# Side chains at the interface of a minibinder and a PTS EIIA domain

The starting design is a 94-residue minibinder that rests its first helix and its first two strands against a PTS EIIA type-2 domain-containing protein from Rossellomorea marisflavi.

Target sequence, possibly one domain of the protein: MLLSPELIFLEQEFKTKEDIMNFIGDVSVKFNITDNKEALVRDLWQREKEYSTGLSESVALPHTKSDAVMEARICFIRLRNEVDWDSLDGKDVKYVFGILMPSSNLENLHLKVIASLATNLLEDEFKEKLESLETAEELYQYFTNQIGA

Starting design: QELTEEERKEKFKELIKLLKDNVDEFVEKYRDEVQEALSEKLGEEVDVDDYEQEPEQITPAPEPNRAVVFMFARDKNDPNGEEKNFGFALDLKV

This is the structural model for those sequences.
Amino acid sequence: MLLSPELIFLEQEFKTKEDIMNFIGDVSVKFNITDNKEALVRDLWQREKEYSTGLSESVALPHTKSDAVMEARICFIRLRNEVDWDSLDGKDVKYVFGILMPSSNLENLHLKVIASLATNLLEDEFKEKLESLETAEELYQYFTNQIGA
Amino acid sequence: QELTEEERKEKFKELIKLLKDNVDEFVEKYRDEVQEALSEKLGEEVDVDDYEQEPEQITPAPEPNRAVVFMFARDKNDPNGEEKNFGFALDLKV
Repeated sequence: MLLSPELIFLEQEFKTKEDIMNFIGDVSVKFNITDNKEALVRDLWQREKEYSTGLSESVALPHTKSDAVMEARICFIRLRNEVDWDSLDGKDVKYVFGILMPSSNLENLHLKVIASLATNLLEDEFKEKLESLETAEELYQYFTNQIGA
Repeated sequence: QELTEEERKEKFKELIKLLKDNVDEFVEKYRDEVQEALSEKLGEEVDVDDYEQEPEQITPAPEPNRAVVFMFARDKNDPNGEEKNFGFALDLKV
């Protein structure tokens, strides 16, 4: 299962992109997504250095296909403060989707998730819900419905 | 002339569908863009037909009439070789 309420983190406070990447690594170990934080975080950065994963609308989607990922997962982080992500539109990031995929090809699951997020970000209601929903369970239900995961 | 918000959304969804359903057809439609971007990534002019492509990411560009596409490419003549990631912009009005 790609999504779960335990992988949704609200009101988080981080100062840097690096802090958030390390947090994704810590969470991934805690929830058995990986047994090798160092390799996972390295692979996230390797992808990020090719070009920023910062989309429009204050959203970033750090992602990787990695041998370190044992199960395909998405985590969501809503930040209390905006963080610089070198985003394509020049805006700071407040919403982070960590997209973690095993190295095996899962019938373009990687594209399906990222494209679904990009499509939803065109809709005002989706953008409003990212901020306005108050609990991990509410966001989990909303994302499950909108992303089809 | 710029697409309306609804026109942009519909064109973007059409592009996503093409990428998901038929990467080869996508590559043929945007052959020049794919070849130029892949050649730039590799530092030499290459033939798109010598590579297998797999989509990675597609997002709207900041400009209303454009999208940004990122793909993996693997040399068909080196099946154990590394995938190369590359990206390019597309005009949604096409």

The binder's first helix lies along the target's Leu111, Ala115, Ala118 and Leu122. Its strands meet a more polar surface that includes the target's Arg47, Tyr51, His63 and Lys65. Every structure and effect described here comes from a model's prediction of the interface, not from measurement.

## The strands and their polar partners

What does K41R+F70Q, in the binder's third helix and second strand, do to the starting design?

Result: Computed binding goes down. Originally Lys41 forms a salt bridge with the target's Glu50, and Phe70 leans on the target's Tyr51; the variant cannot be placed reliably. Since arginine keeps the charge, the lost aromatic ring is a plausible cause, but the two effects cannot be separated.

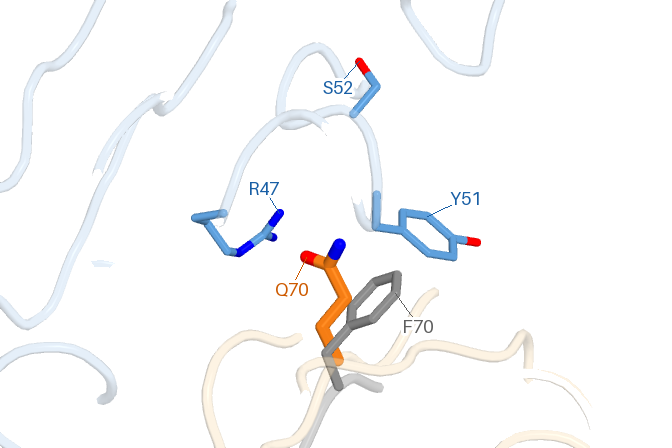
F70Q near the target's Arg47, Tyr51 and Ser52, with the old side chain gray, the new one orange and target residues blue. Dashes in these pictures mark polar contacts in a single prediction; the text goes by what most predictions agree on, which may be fewer bonds.

How does F72L, farther along the second strand, fare?

Result: It is predicted to be neutral and is not kept. Phe72 rests against the target's Lys65, whereas leucine finds no lasting partner, and the binder's Phe12 gains contact with the target's Leu122. The ring at 72 appears dispensable.

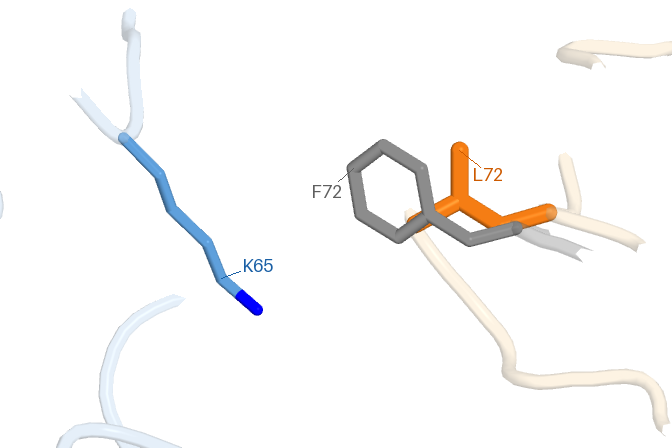
F72L beside the target's Lys65.

What follows when E56R reverses a charge on the first strand?

Result: The variant is a far poorer predicted binder. Glu56 makes a salt bridge with the target's Arg47 and a hydrogen bond to its His63. With arginine there, no dependable arrangement emerges, probably because a positive side chain now faces another positive charge.

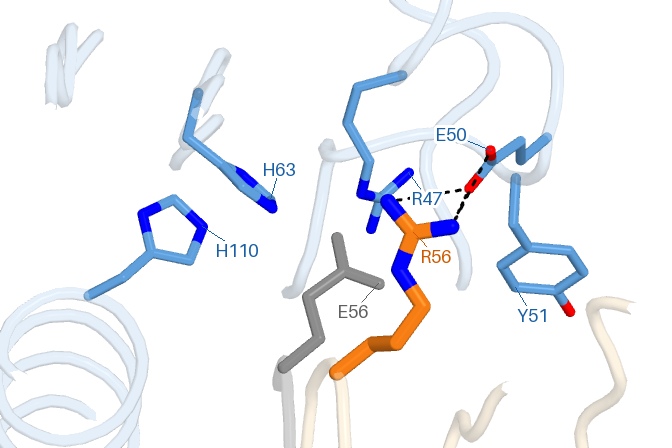
E56R among the target's Arg47, Glu50, Tyr51, His63 and His110.

## The first helix

What is the effect of E5W, near the start of the helix?

Result: Computed binding stays about level. Glu5 sits near the like charge of the target's Asp124, while tryptophan removes that pairing and touches the target's Leu122. Both changes look helpful, so perhaps this end of the helix contributes little. The replacement is set aside.

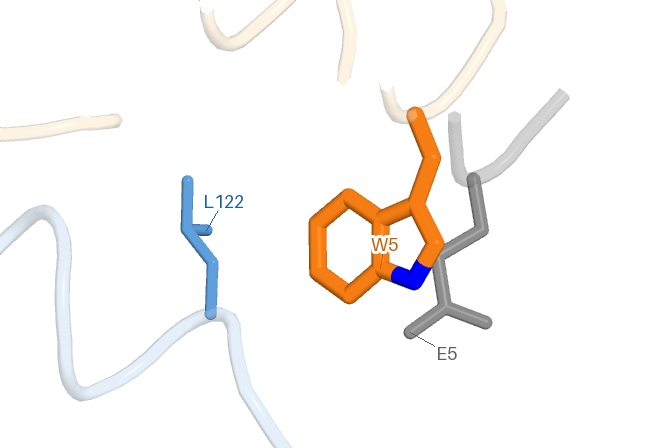
E5W beside the target's Leu122.

And what about I16E, farther along the same helix?

Result: It is expected to reduce affinity. Ile16 covers the target's Ala115, and with glutamate the binder's placement becomes uncertain. A likely reason is that a carboxylate must shed water to sit against a methyl group, which offers no polar partner in return.

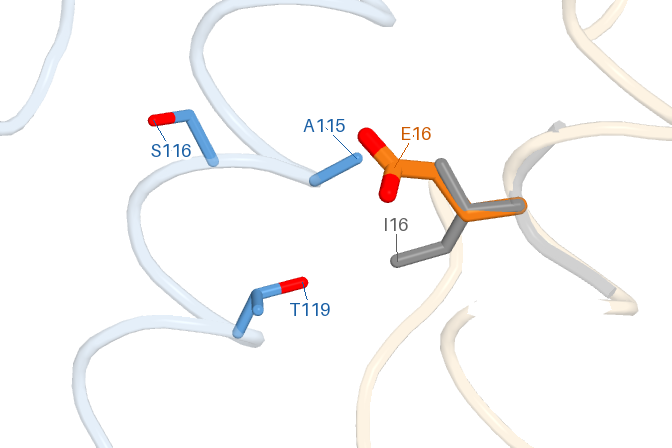
I16E facing the target's Ala115, Ser116 and Thr119.

## In and around the first strand

What happens when E56D+T59A shortens two side chains on this strand?

Result: Computed binding goes up, and this becomes the best design so far. Asp56 keeps the links to the target's Arg47 and His63, and Ala59 still meets its Leu55. Elsewhere, the binder's Phe12 and Lys13 reach the target's Leu122, and Lys13 pairs with its Glu123, while the binder's Lys20 and Phe72 leave the target's Leu111 and Lys65, respectively. Shorter side chains may let the binder settle differently, though neither replacement can claim the gain alone.

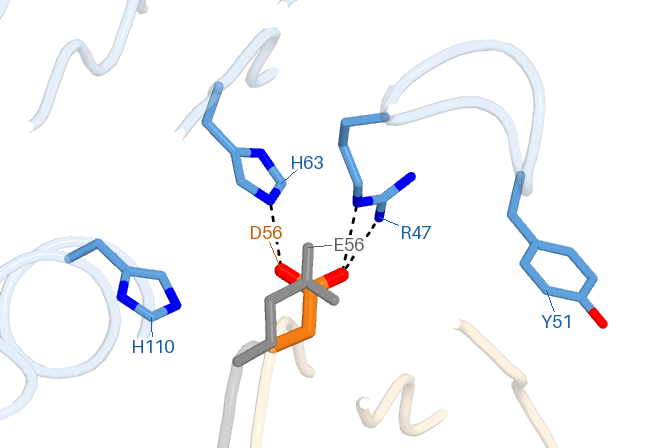
E56D among the target's Arg47, Tyr51, His63 and His110.

With both replacements carried forward, how does D56Y fare?

Result: It is predicted to be strongly deleterious. Aspartate engages the target's Arg47 and His63, but the tyrosine variant has no well-defined bound position. A bulky, neutral ring presumably cannot stand in for a compact negative charge.

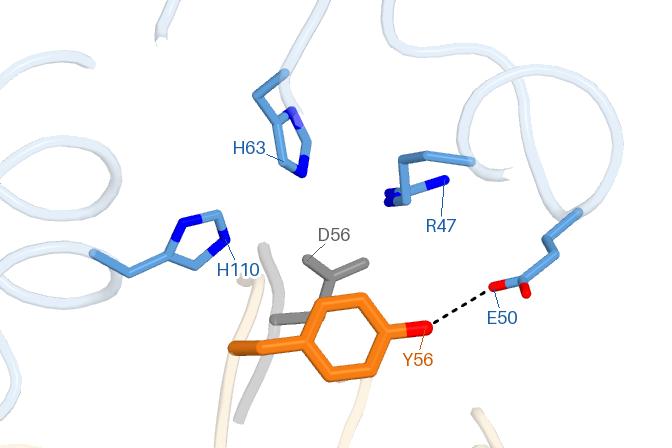
D56Y near the target's Arg47, Glu50, His63 and His110.

What does D56E+F70I do, restoring glutamate while changing the second strand?

Result: This is a poorer predicted binder than the best design so far. Glu56 retains the salt bridge and hydrogen bond, but Ile70 touches only the target's Tyr51, where Phe70 also reaches Leu55. The binder's Ile16 loses the target's Ala115, and its Glu54 loses a salt bridge to the target's Lys65. Either replacement could be responsible.

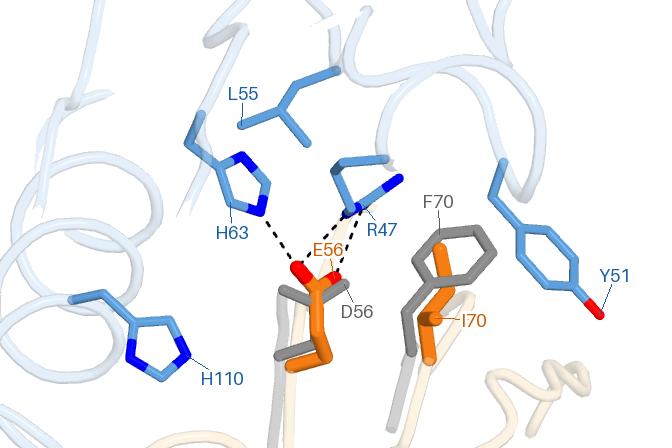
D56E+F70I with the target's Arg47, Tyr51, Leu55, His63 and His110.

What comes of I58L, which moves a branch within the side chain?

Result: Predicted affinity falls. Ile58 only grazes the target's Ile114 and Ala118, and leucine grazes Ala118 alone. Contacts shift both ways elsewhere: the binder's Ile16 leaves the target's Thr119, for example, while Asp56 gains a hydrogen bond to the target's His110. These changes do not clearly explain the decline.

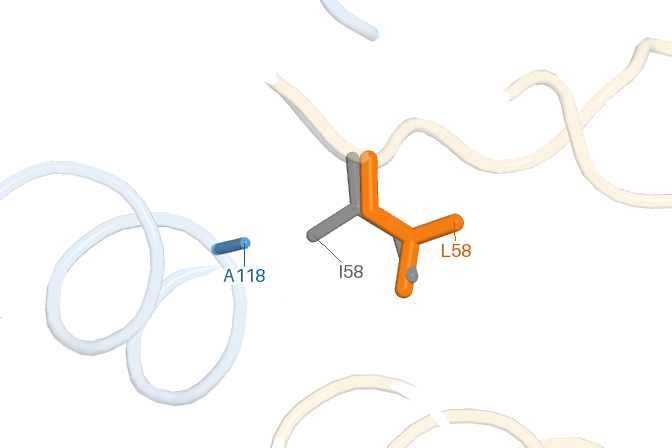
I58L beside the target's Ala118.

## Helix against helix

How does the design respond to K9H, back on the first helix?

Result: The replacement is predicted to be neutral and is not adopted. Histidine keeps lysine's contact with the target's Leu122 but gives up the salt bridge to its Glu123. That bridge may matter little because the binder's Lys13 also pairs with this glutamate.

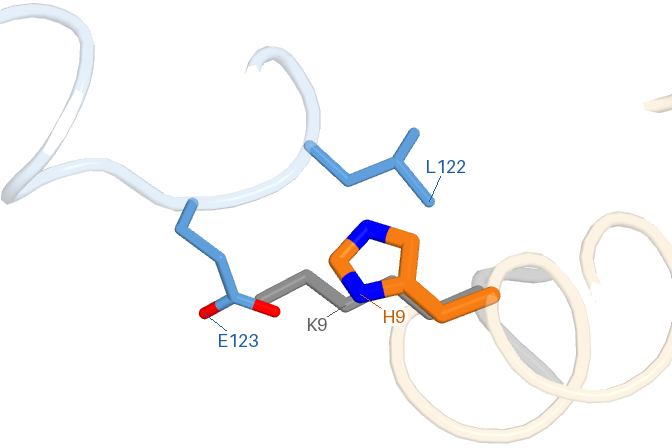
K9H near the target's Leu122 and Glu123.

What happens when K20F exchanges a charge for an aromatic ring?

Result: Computed binding rises sharply, giving a new best design so far. Lys20 at this stage lies against the target's Lys112, whereas phenylalanine spreads over its Leu111, Ile114 and Ala115. Covering this hydrophobic patch probably drives the gain, and removing a positive charge beside a lysine may help.

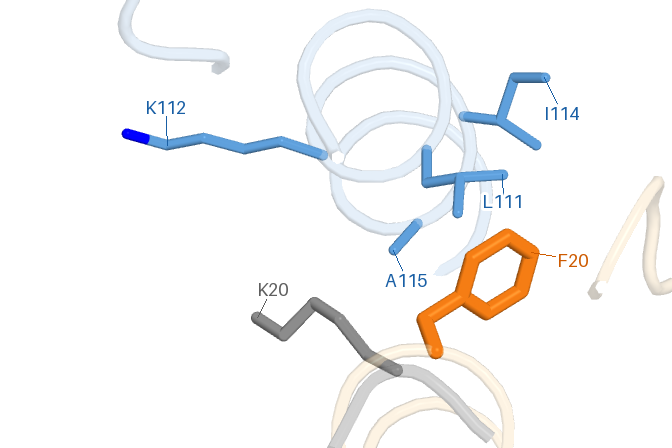
K20F among the target's Leu111, Lys112, Ile114 and Ala115.

With Phe20 in the binder, what does F12V do?

Result: It is expected to enhance affinity and is carried forward. Valine touches the target's Leu122 just as phenylalanine does. The binder's Pro60 now reaches that leucine too, and its Glu54 hydrogen-bonds to the target's His110. The smaller side chain may allow a closer fit.

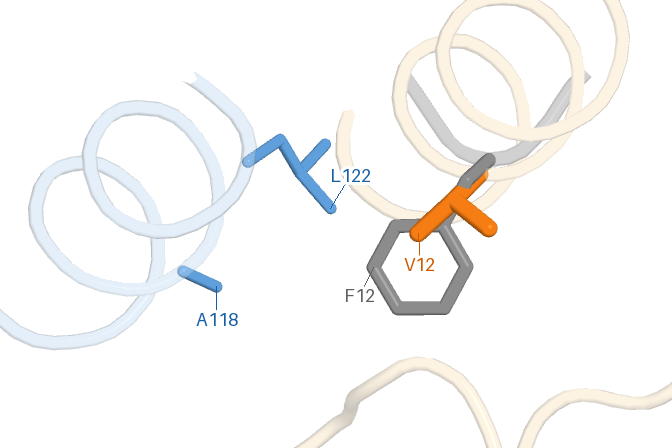
F12V beside the target's Ala118 and Leu122.

How does V12K, at the same position, compare?

Result: Lysine makes a poorer predicted binder, so valine stays. Contact with the target's Leu122 persists at position 12, but the binder's Pro60 loses it, and Gln57 and Ala59 both part from the target's Leu55. A long, charged side chain seems to disturb the surrounding fit.

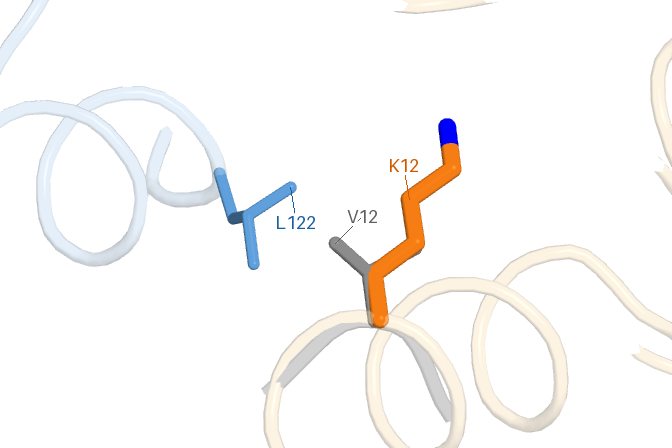
V12K beside the target's Leu122.

## Across the binder's strands

What does N85W bring to the third strand?

Result: Predicted affinity is essentially unchanged, and asparagine stays. Asn85 contacts the target's Tyr51, and tryptophan extends to its Arg47 and Glu50 as well. Perhaps covering charged groups costs as much as the added packing returns.

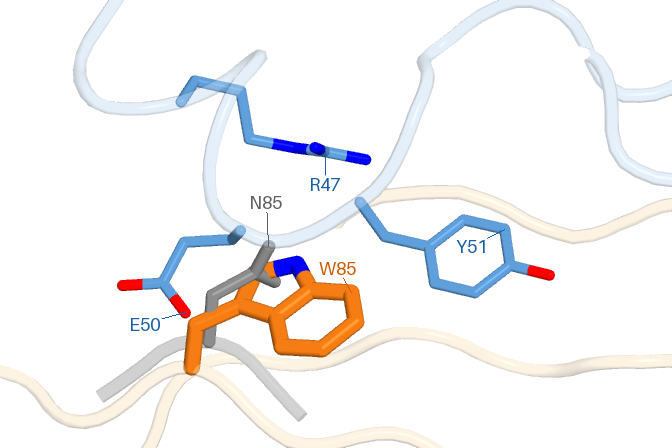
N85W with the target's Arg47, Glu50 and Tyr51.

What is the effect of D56F on the first strand?

Result: Computed binding drops steeply. Phenylalanine rests on the target's His63 but can make neither aspartate's hydrogen bond to it nor the salt bridge to the target's Arg47. The binder's Gln57 loses its hydrogen bonds too. Its Phe72 and Glu83 take up contact with that arginine, apparently without replacing the lost network.

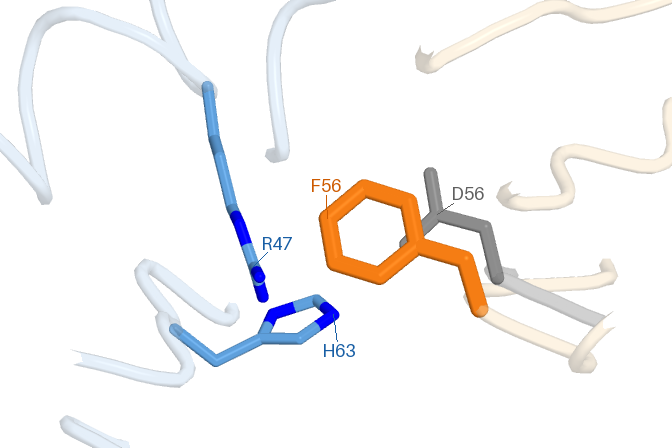
D56F near the target's Arg47 and His63.

How does V12I+D56Q fare, with an extra carbon on the helix and an amide on the strand?

Result: The pair is predicted to be deleterious. Ile12 still meets the target's Leu122, and Gln56 hydrogen-bonds to its Arg47 and His63, but the salt bridge is gone. Loss of charge fits the other results at 56, although isoleucine may contribute.

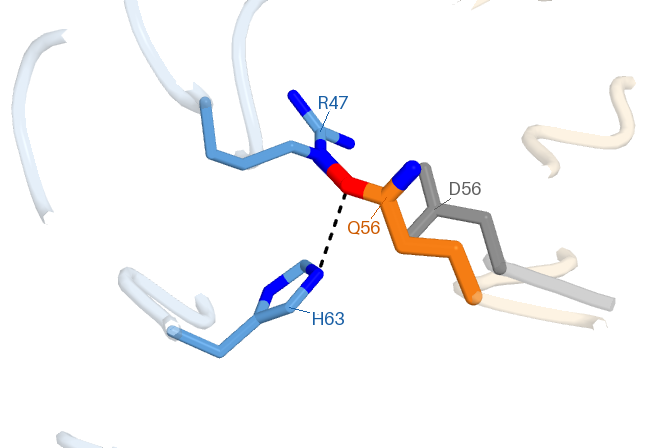
D56Q near the target's Arg47 and His63.

What about Q1M+Q57G, at the binder's amino terminus and on its first strand?

Result: The variant is expected to reduce affinity. Neither residue at position 1 holds a contact with the target. Gln57, however, hydrogen-bonds to the target's Arg47 and Thr53 backbone and lies against its Thr53, Leu55 and Leu61, while glycine merely brushes its Ile114. Position 57 is thus the likelier cause, though it is not tested alone.

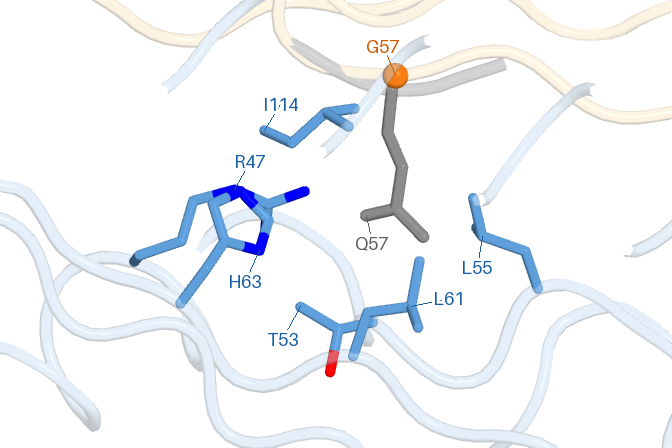
Q57G among the target's Arg47, Thr53, Leu55, Leu61, His63 and Ile114.

What happens when I58W+F86W places tryptophans on the first and third strands?

Result: This is a much poorer predicted binder. Ile58 only skims the target's Leu55 and Ala118, whereas Trp58 presses on its Leu55 and Leu122. Position 86 hardly meets the target's Tyr51 in either form. The binder's Gln57 loses its hydrogen bond to the target's Thr53 backbone and its packing with Leu55 and Leu61, suggesting that bulk from one or both replacements displaces the first strand.

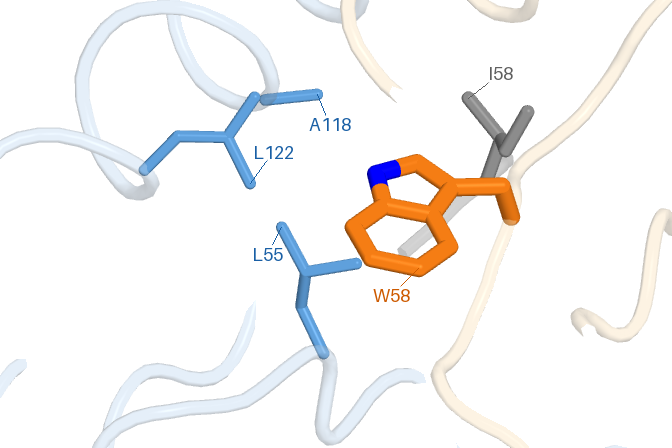
I58W with the target's Leu55, Ala118 and Leu122.

## The whole interface

The best design overall carries F12V+K20F+E56D+T59A. It is a far better predicted binder than the start, and its interface is modelled with confidence.

Final design: QELTEEERKEKVKELIKLLFDNVDEFVEKYRDEVQEALSEKLGEEVDVDDYEQEPDQIAPAPEPNRAVVFMFARDKNDPNGEEKNFGFALDLKV

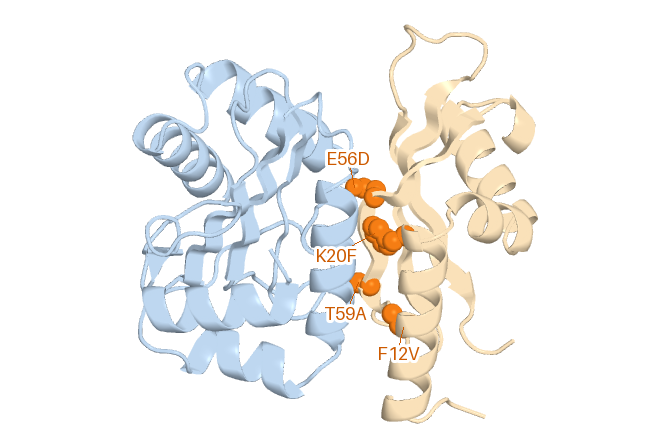
The final complex, with the target pale blue, the binder pale orange and side chains that differ from the start as orange spheres.

On the binder's first helix, the predictions favor hydrophobic side chains sized to their sites: phenylalanine at 20 over the target's Leu111, Ile114 and Ala115, isoleucine at 16 over its Ala115, Ala118 and Thr119, and a compact valine at 12 against its Leu122.

On the strands, they favor an acid at 56 facing the target's Arg47 and His63, with aspartate doing best in the company of alanine at 59. They also support keeping isoleucine at 58 and, on the evidence of paired replacements only, a hydrogen-bonding glutamine at 57 and an aromatic ring at 70.

The predictions argue against charged side chains at binder positions 12, 16 and 20, probably against extra bulk at 58, and most firmly against a positive or aromatic residue at 56. The replacements tried at 5, 9, 72 and 85 make little difference to computed binding, even when they add contacts.